# Designing a minibinder against a Streptomyces acyl carrier protein

The target is an acyl carrier protein from Streptomyces, a member of the family that holds growing chains during fatty acid and polyketide synthesis. Its site is mostly helical, with a nonpolar patch bordered by polar and charged residues.

Target sequence: MTASDLDHGNPAPRTAGSSPDEVRAWLIDCVAEHVRLPAEEIAPETPLAAYGLDSITAVSISIRIEDHFAITLDANAMWDHPTVAALAEMLSGRLLSAA

Starting binder, 89 residues: MKFKELLKKFERLLEKLEKEGEIEDYAFVKEMYDELLEYINDPDPSYKTEYRRFKKFLRENKDLILNNPEIRELFKAYKEFLKEIKKKQ

Folding the sequences together gives this model.
């Protein structure tokens, strides 16, 4: 499968350009959308629970992460990585291993 | 939370939504209830399969679930049920 002359190549590799900074920025925007705050109010080191995020919202965020990065997260991922910084670190490591 | 208790929570919400004339919410909760009943027919249910079903509902109906307090509480109960399945392996 090679690129045809137009848009008919392989599925776009959304994970290929995901630098650690891009992953963090995306996560900030995703969290901000879910808790309905401006992105500037999302601090990478603040526990997500401090923004009023409950368990169902956390699963919703994890689904967005899975869909955006084309990965699978277990049910404890948001518990094990409770900040944007921790999530970004975990995701960056997984995306490098998949490359 | 046991599966029987989860079913009762769905049934109580369905009854309330029907009496209130909340047609769209009723249809959504009814569809979930009917799919959840397939758990009864699974001879060897797995946490992964049931969690995938839970995520499917949340993915497809995010705004309804997150913005409706009664449906949100129903989903919290659903998540507690999934914990019980995980404990049993």
């Amino acid at each position: 499968m090679t690129a045809s002359d137009l848009d008919h190549g392989n599925p776009a590799p959304r994970t290929a350009g995901s630098s650690p900074d891009e992953v963090r920025a995306w996560l900030i925007d995703c969290v901000a959308e879910h808790v309905r705050l401006p992105a500037e109010e999302i601090a990478p080191e603040t526990p997500l629970a401090a923004y009023g995020l409950d368990s169902i919202t956390a699963v919703s965020i994890s689904i967005r992460i899975e869909d955006h990065f084309a990965i699978t997260l277990d049910a404890n991922a948001m518990w094990d990585h409770p900040t944007v910084a921790a999530l970004a670190e975990m995701l960056s490591g997984r995306l490098l291993s998949a490359a | 939370m046991k599966f029987k208790e989860l079913l009762k929570k769905f049934e109580r919400l369905l009854e309330k939504l029907e009496k209130e004339g909340e047609i769209e919410d009723y249809a959504f909760v009814k569809e979930m209830y009917d799919e959840l009943l397939e758990y009864i027919n699974d001879p060897d249910p797995s946490y992964k399969t049931e969690y995938r079903r839970f995520k499917k509902f949340l993915r497809e109906n995010k705004d309804l679930i997150l913005n409706n307090p009664e449906i949100r509480e129903l989903f919290k109960a659903y998540k507690e049920f999934l914990k019980e399945i995980k404990k049993k392996q």

All structures and binding effects described here are computed, and none is measured.

The binder presents helices 3 and 4 to the target's I56, V59 and I63 and their neighbours. Swaps are always in the binder, and each design is built on and compared with the current lead, initially the starting sequence.

## The nonpolar patch and its edges

F54Y with L58F, both in helix 3, is predicted to make little difference to binding. Y54 keeps the contact with the target's V59, and F58 covers the target's I56, V59, S60 and I63 as leucine does. The binder's L66 and F75 lose touch with I56. The larger rings seem to fit without benefit, so the lead stays.

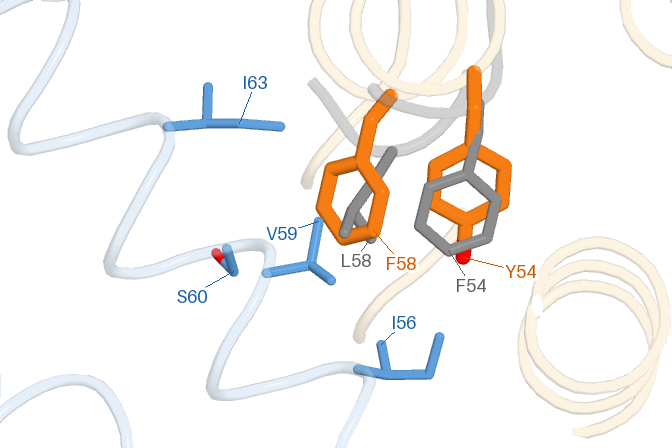
L58F and F54Y beside the target's I56, V59, S60 and I63, with old side chains gray, new ones orange and target residues blue. These views use one predicted model apiece and draw its polar contacts as dashes; only those that persist from model to model count as bonds in the text.

With K79H, in helix 4, predicted binding goes up. Lysine lies against the target's S55 and V59, whereas histidine only grazes these and I56. The contacts do not explain the gain, though a compact, mostly neutral ring may suit the edge of a nonpolar patch. This design becomes the current lead.

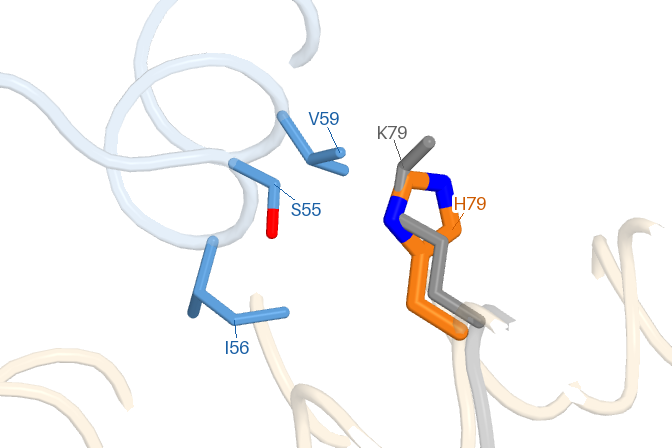
K79H near the target's S55, I56 and V59.

For K55W with K62H, in helix 3, the model gives greatly impaired binding. In the lead, K55 rests on the target's I63 and pairs with its E66, while K62 pairs with the target's E33 but sits near the like-charged R64. The variant cannot be placed reliably. Losing the salt bridges may matter, but the swaps cannot be separated.

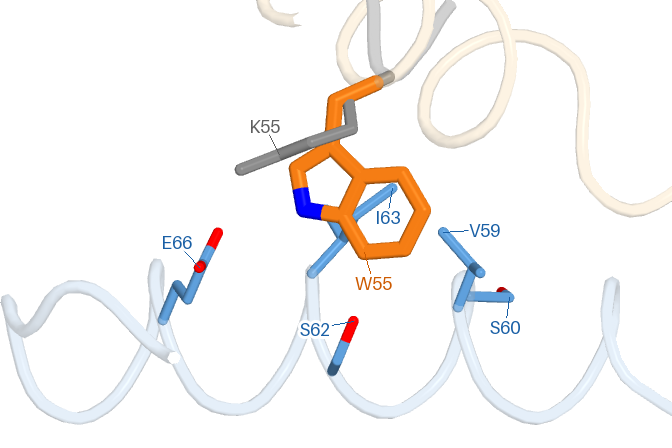
K55W, laid onto the earlier design's pose, beside the target's V59, S60, S62, I63 and E66.

Try R72H with F75H in helix 4, and modelled binding drops steeply. R72 forms a salt bridge with the target's D54 and a hydrogen bond with T57, and F75 touches I56. With the histidines there is no trustworthy pose. A polar ring at 75 may suit I56 poorly, though either swap could be responsible.

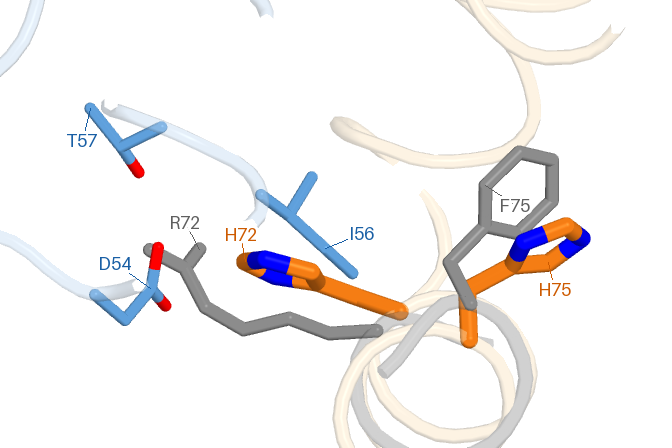
R72H and F75H by the target's D54, I56 and T57.

Introduced alone, F75W lowers the predicted affinity. Tryptophan still meets the target's I56, and the binder's H79 now does too, so the contacts give no clear reason. Perhaps the space suits phenylalanine's size better.

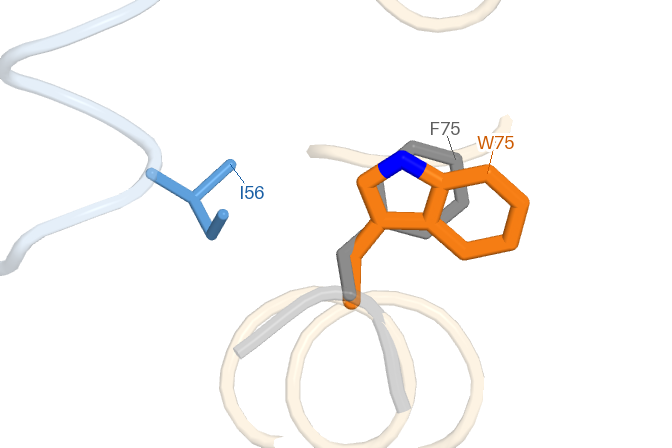
F75W beside the target's I56.

## Helix 3, the charged rim and the D54 loop

Against the current lead, the R59I variant is predicted to bind far more weakly. In helix 3, arginine both leans on the target's I63 and pairs with its D67. Isoleucine keeps only the nonpolar contact, which suggests that the salt bridge is valuable.

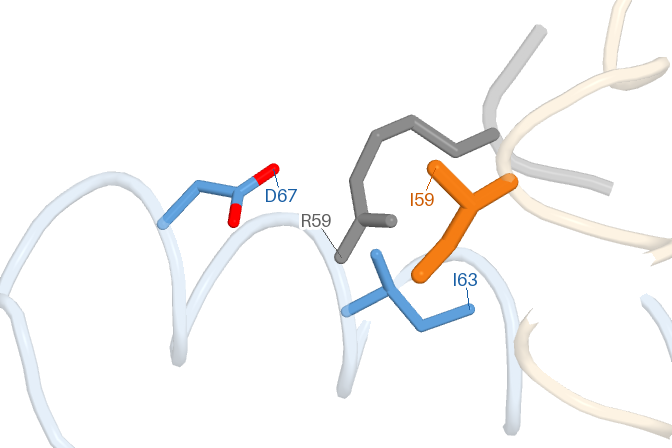
R59I with the target's I63 and D67.

K62E in helix 3 with K76I in helix 4 is predicted to improve binding. Position 62 gives up its pairing with the target's E33, but its repulsion with R64 becomes a salt bridge, and it hydrogen-bonds to H34 and S60. I76 loses lysine's salt bridge to the target's D54 and keeps the contact with I56, a natural partner for isoleucine. Either swap may contribute, and both enter the lead.

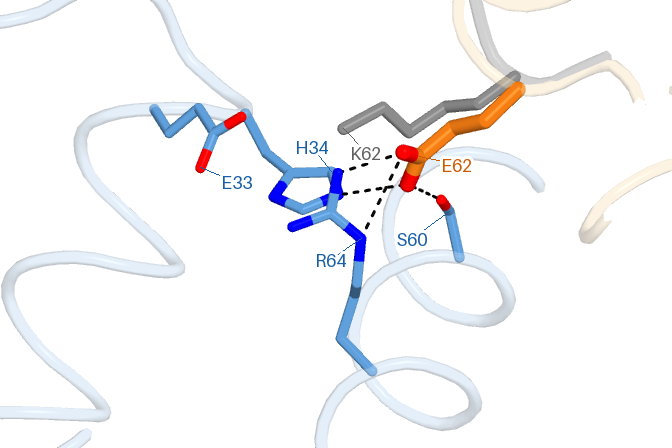
K62E among the target's E33, H34, S60 and R64.

With L7I, L66F and K86A, in helices 1, 3 and 4 respectively, expected binding goes down. Position 7 has no steady target contact, and 86 only brushes the target. F66 extends leucine's reach from the target's I56 to T57 and S60, but the binder's F54 leaves I56, L58 leaves S60, and E62 loses its bond to H34. The ring may be displacing its neighbours, though it is not tested alone.

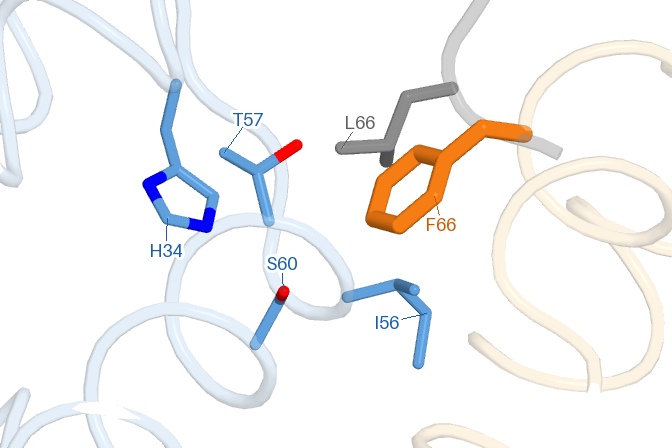
L66F near the target's H34, I56, T57 and S60.

The model's verdict on E62W, N67W and H79M is severely impaired binding. In helix 3, W62 trades glutamate's hydrogen bonds and salt bridge for packing against the target's H34, I56 and S60. W67 loses asparagine's bond to the target's R36 and finds no steady partner. In helix 4, M79 touches the target's S55 and I56 but lacks the hydrogen bond histidine makes to S55 in this lead. Nonpolar bulk seems a poor substitute for these polar links.

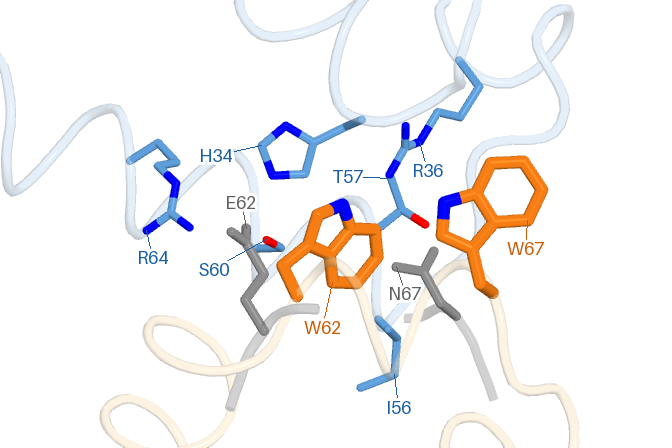
E62W and N67W with the target's H34, R36, I56, T57, S60 and R64.

Try R59K with L66Y in helix 3, and binding falls, according to the model. K59 keeps the salt bridge to the target's D67 but loses arginine's contact with I63. Y66 stays on the target's I56 and adds a hydrogen bond to S60, yet the binder's F54, L58 and E62 lose the same contacts as in the F66 design. Either lost packing at 59 or crowding at 66 could explain the result.

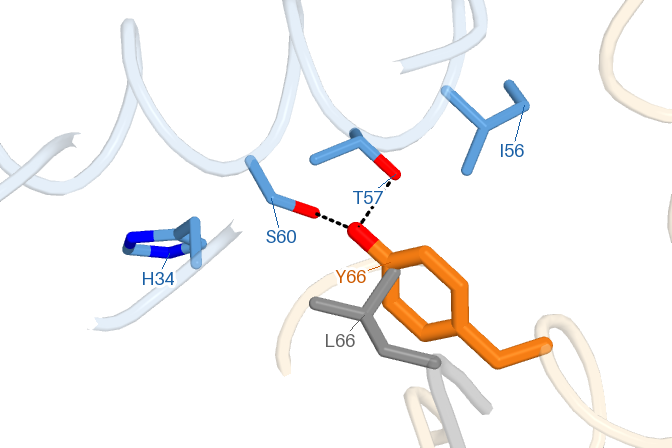
L66Y near the target's H34, I56, T57 and S60.

Introduced together, L7V, A27G and R72H raise the predicted affinity. Positions 7 and 27, in helices 1 and 2, make no steady target contact before or after. In helix 4, H72 replaces arginine's links to the target's D54 and T57 with a hydrogen bond to D54 and packing against D54 and I56. The credit cannot be divided, but histidine evidently can fit here, which casts suspicion on F75H in the earlier pair. All three swaps join the lead.

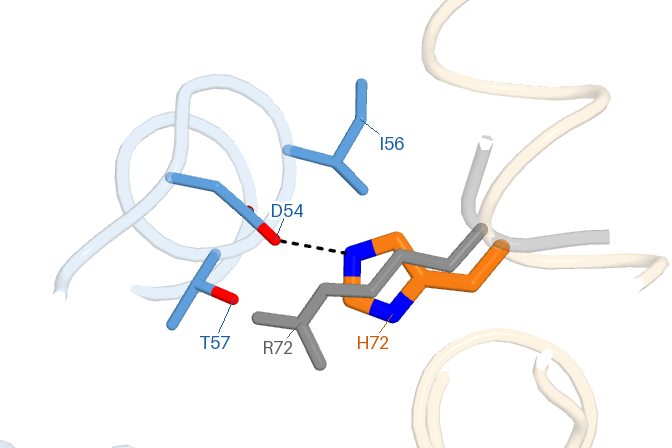
R72H by the target's D54, I56 and T57.

Compared with this lead, a variant carrying E62R, L66R and F75T is expected to bind much more weakly. R62 pairs with the target's E33 but faces R64 with a like charge, where glutamate makes a salt bridge. R66, replacing a leucine that now only skims the target, also pairs with E33 but sits near the positive R36. The smaller T75 still touches the target's I56. Repulsion plausibly outweighs the new pairings, and a smaller nonpolar surface at 75 may add to the cost.

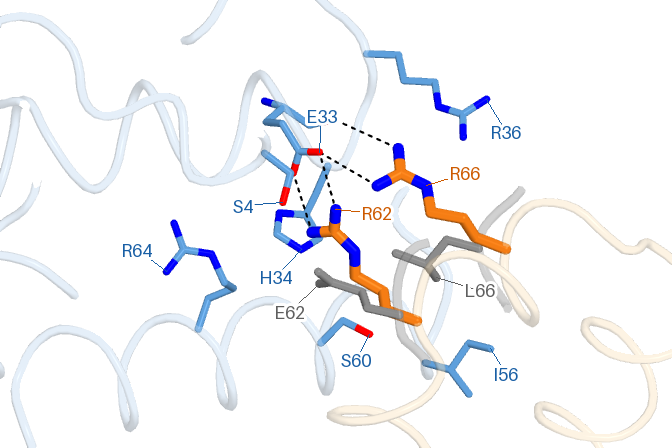
E62R and L66R with target residues including E33, H34, R36 and R64.

E62Q is predicted to impair binding. Glutamine is about the same size as glutamate and still hydrogen-bonds to the target's S60, but it loses the links to R64 and H34. Because the swap stands alone, it is good evidence that the negative charge matters.

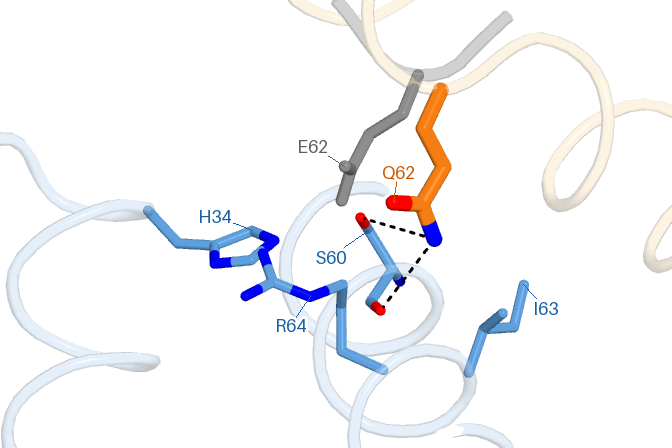
E62Q with the target's H34, S60, I63 and R64.

With K55Y and L58S in helix 3 and H79L in helix 4, computed binding goes sharply down. The swaps remove K55's salt bridge to the target's E66, shrink the leucine spanning I56, V59, S60 and I63, and replace a histidine that meets I56. No dependable pose emerges. A small polar serine over that nonpolar patch is a likely culprit, but the others may share the blame.

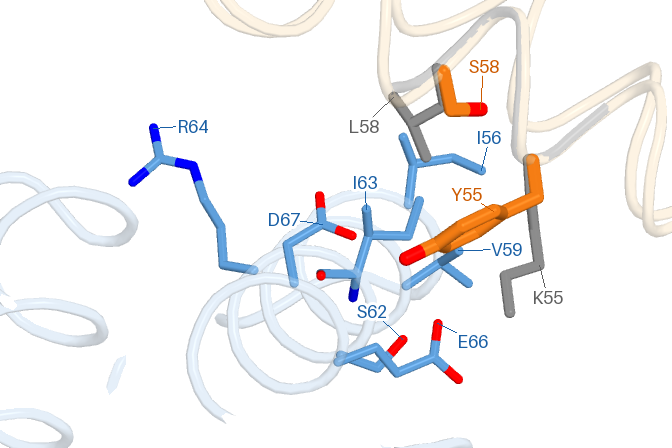
K55Y and L58S, laid onto the earlier design's pose, near target residues including I56, V59, I63 and E66.

## The binder's periphery and position 66

For K2T, the model reports essentially unaltered binding. Neither residue in this N-terminal loop steadily contacts the target, and the lead keeps K2.

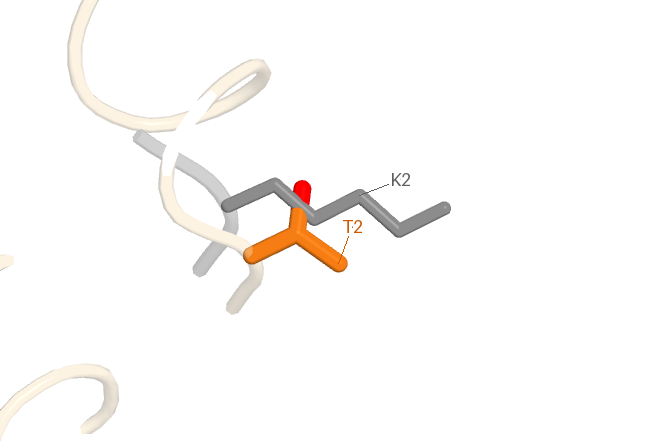
K2T, with no target residue close enough to be drawn.

Try K86Q with K88R, and predicted binding holds about steady. Both positions lie at the end of helix 4 and lack steady target contacts before and after. Neither swap is kept.

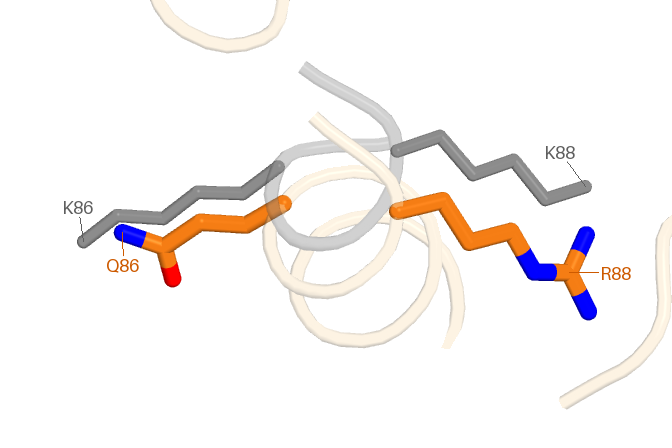
K86Q and K88R, with no target residue close enough to be drawn.

Introduced into the lead, E31D with L66F reduces the expected affinity. Position 31, in helix 2, has no steady target contact with either side chain. F66 presses against the target's I56, T57 and S60, which leucine merely skims. The neighbours keep their contacts this time, so displacement cannot be the whole explanation for the aromatic designs at 66, and the contacts leave this drop unexplained.

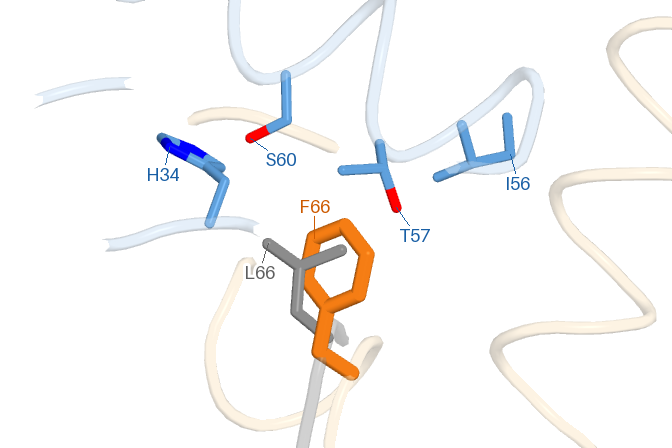
L66F beside the target's H34, I56, T57 and S60.

## The whole interface

The best design carries L7V, A27G, K62E, R72H, K76I and K79H. It is predicted to bind far better than the starting binder, with a confidently modelled interface.

Final sequence: MKFKELVKKFERLLEKLEKEGEIEDYGFVKEMYDELLEYINDPDPSYKTEYRRFKKFLRENEDLILNNPEIHELFIAYHEFLKEIKKKQ

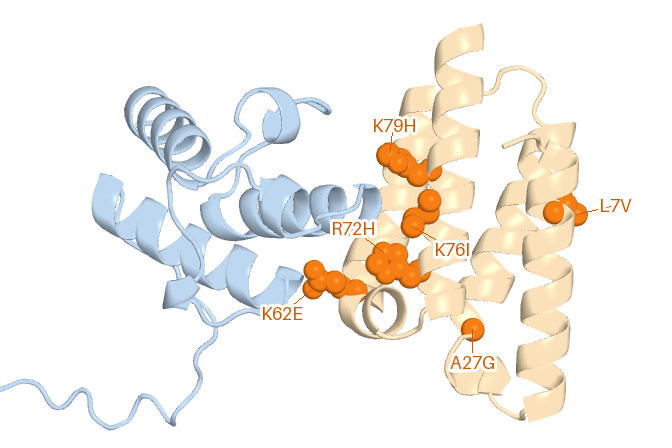
The final complex, with the target pale blue, the binder pale orange and side chains that differ from the start as orange spheres.

The predictions favor a nonpolar centre with moderately sized side chains. The binder's L58 spans the target's I56, V59, S60 and I63, while F54, H72, F75, I76 and H79 gather around I56. Phenylalanine does better than tryptophan at 75, and histidine better than lysine at 79. The support for H72 and I76 comes only from combined swaps.

At the rim, they favor complementary charges: K55 for the target's E66, R59 for D67 and E62 for R64, with N67 hydrogen-bonding to R36. Single swaps back the charges at 59 and 62, so avoid neutralizing either. On the weaker evidence of combined swaps, also avoid aromatic rings at 55, aromatics or arginine at 66, and polar residues at 58 or 75. Touching more of this target does not by itself improve predicted binding.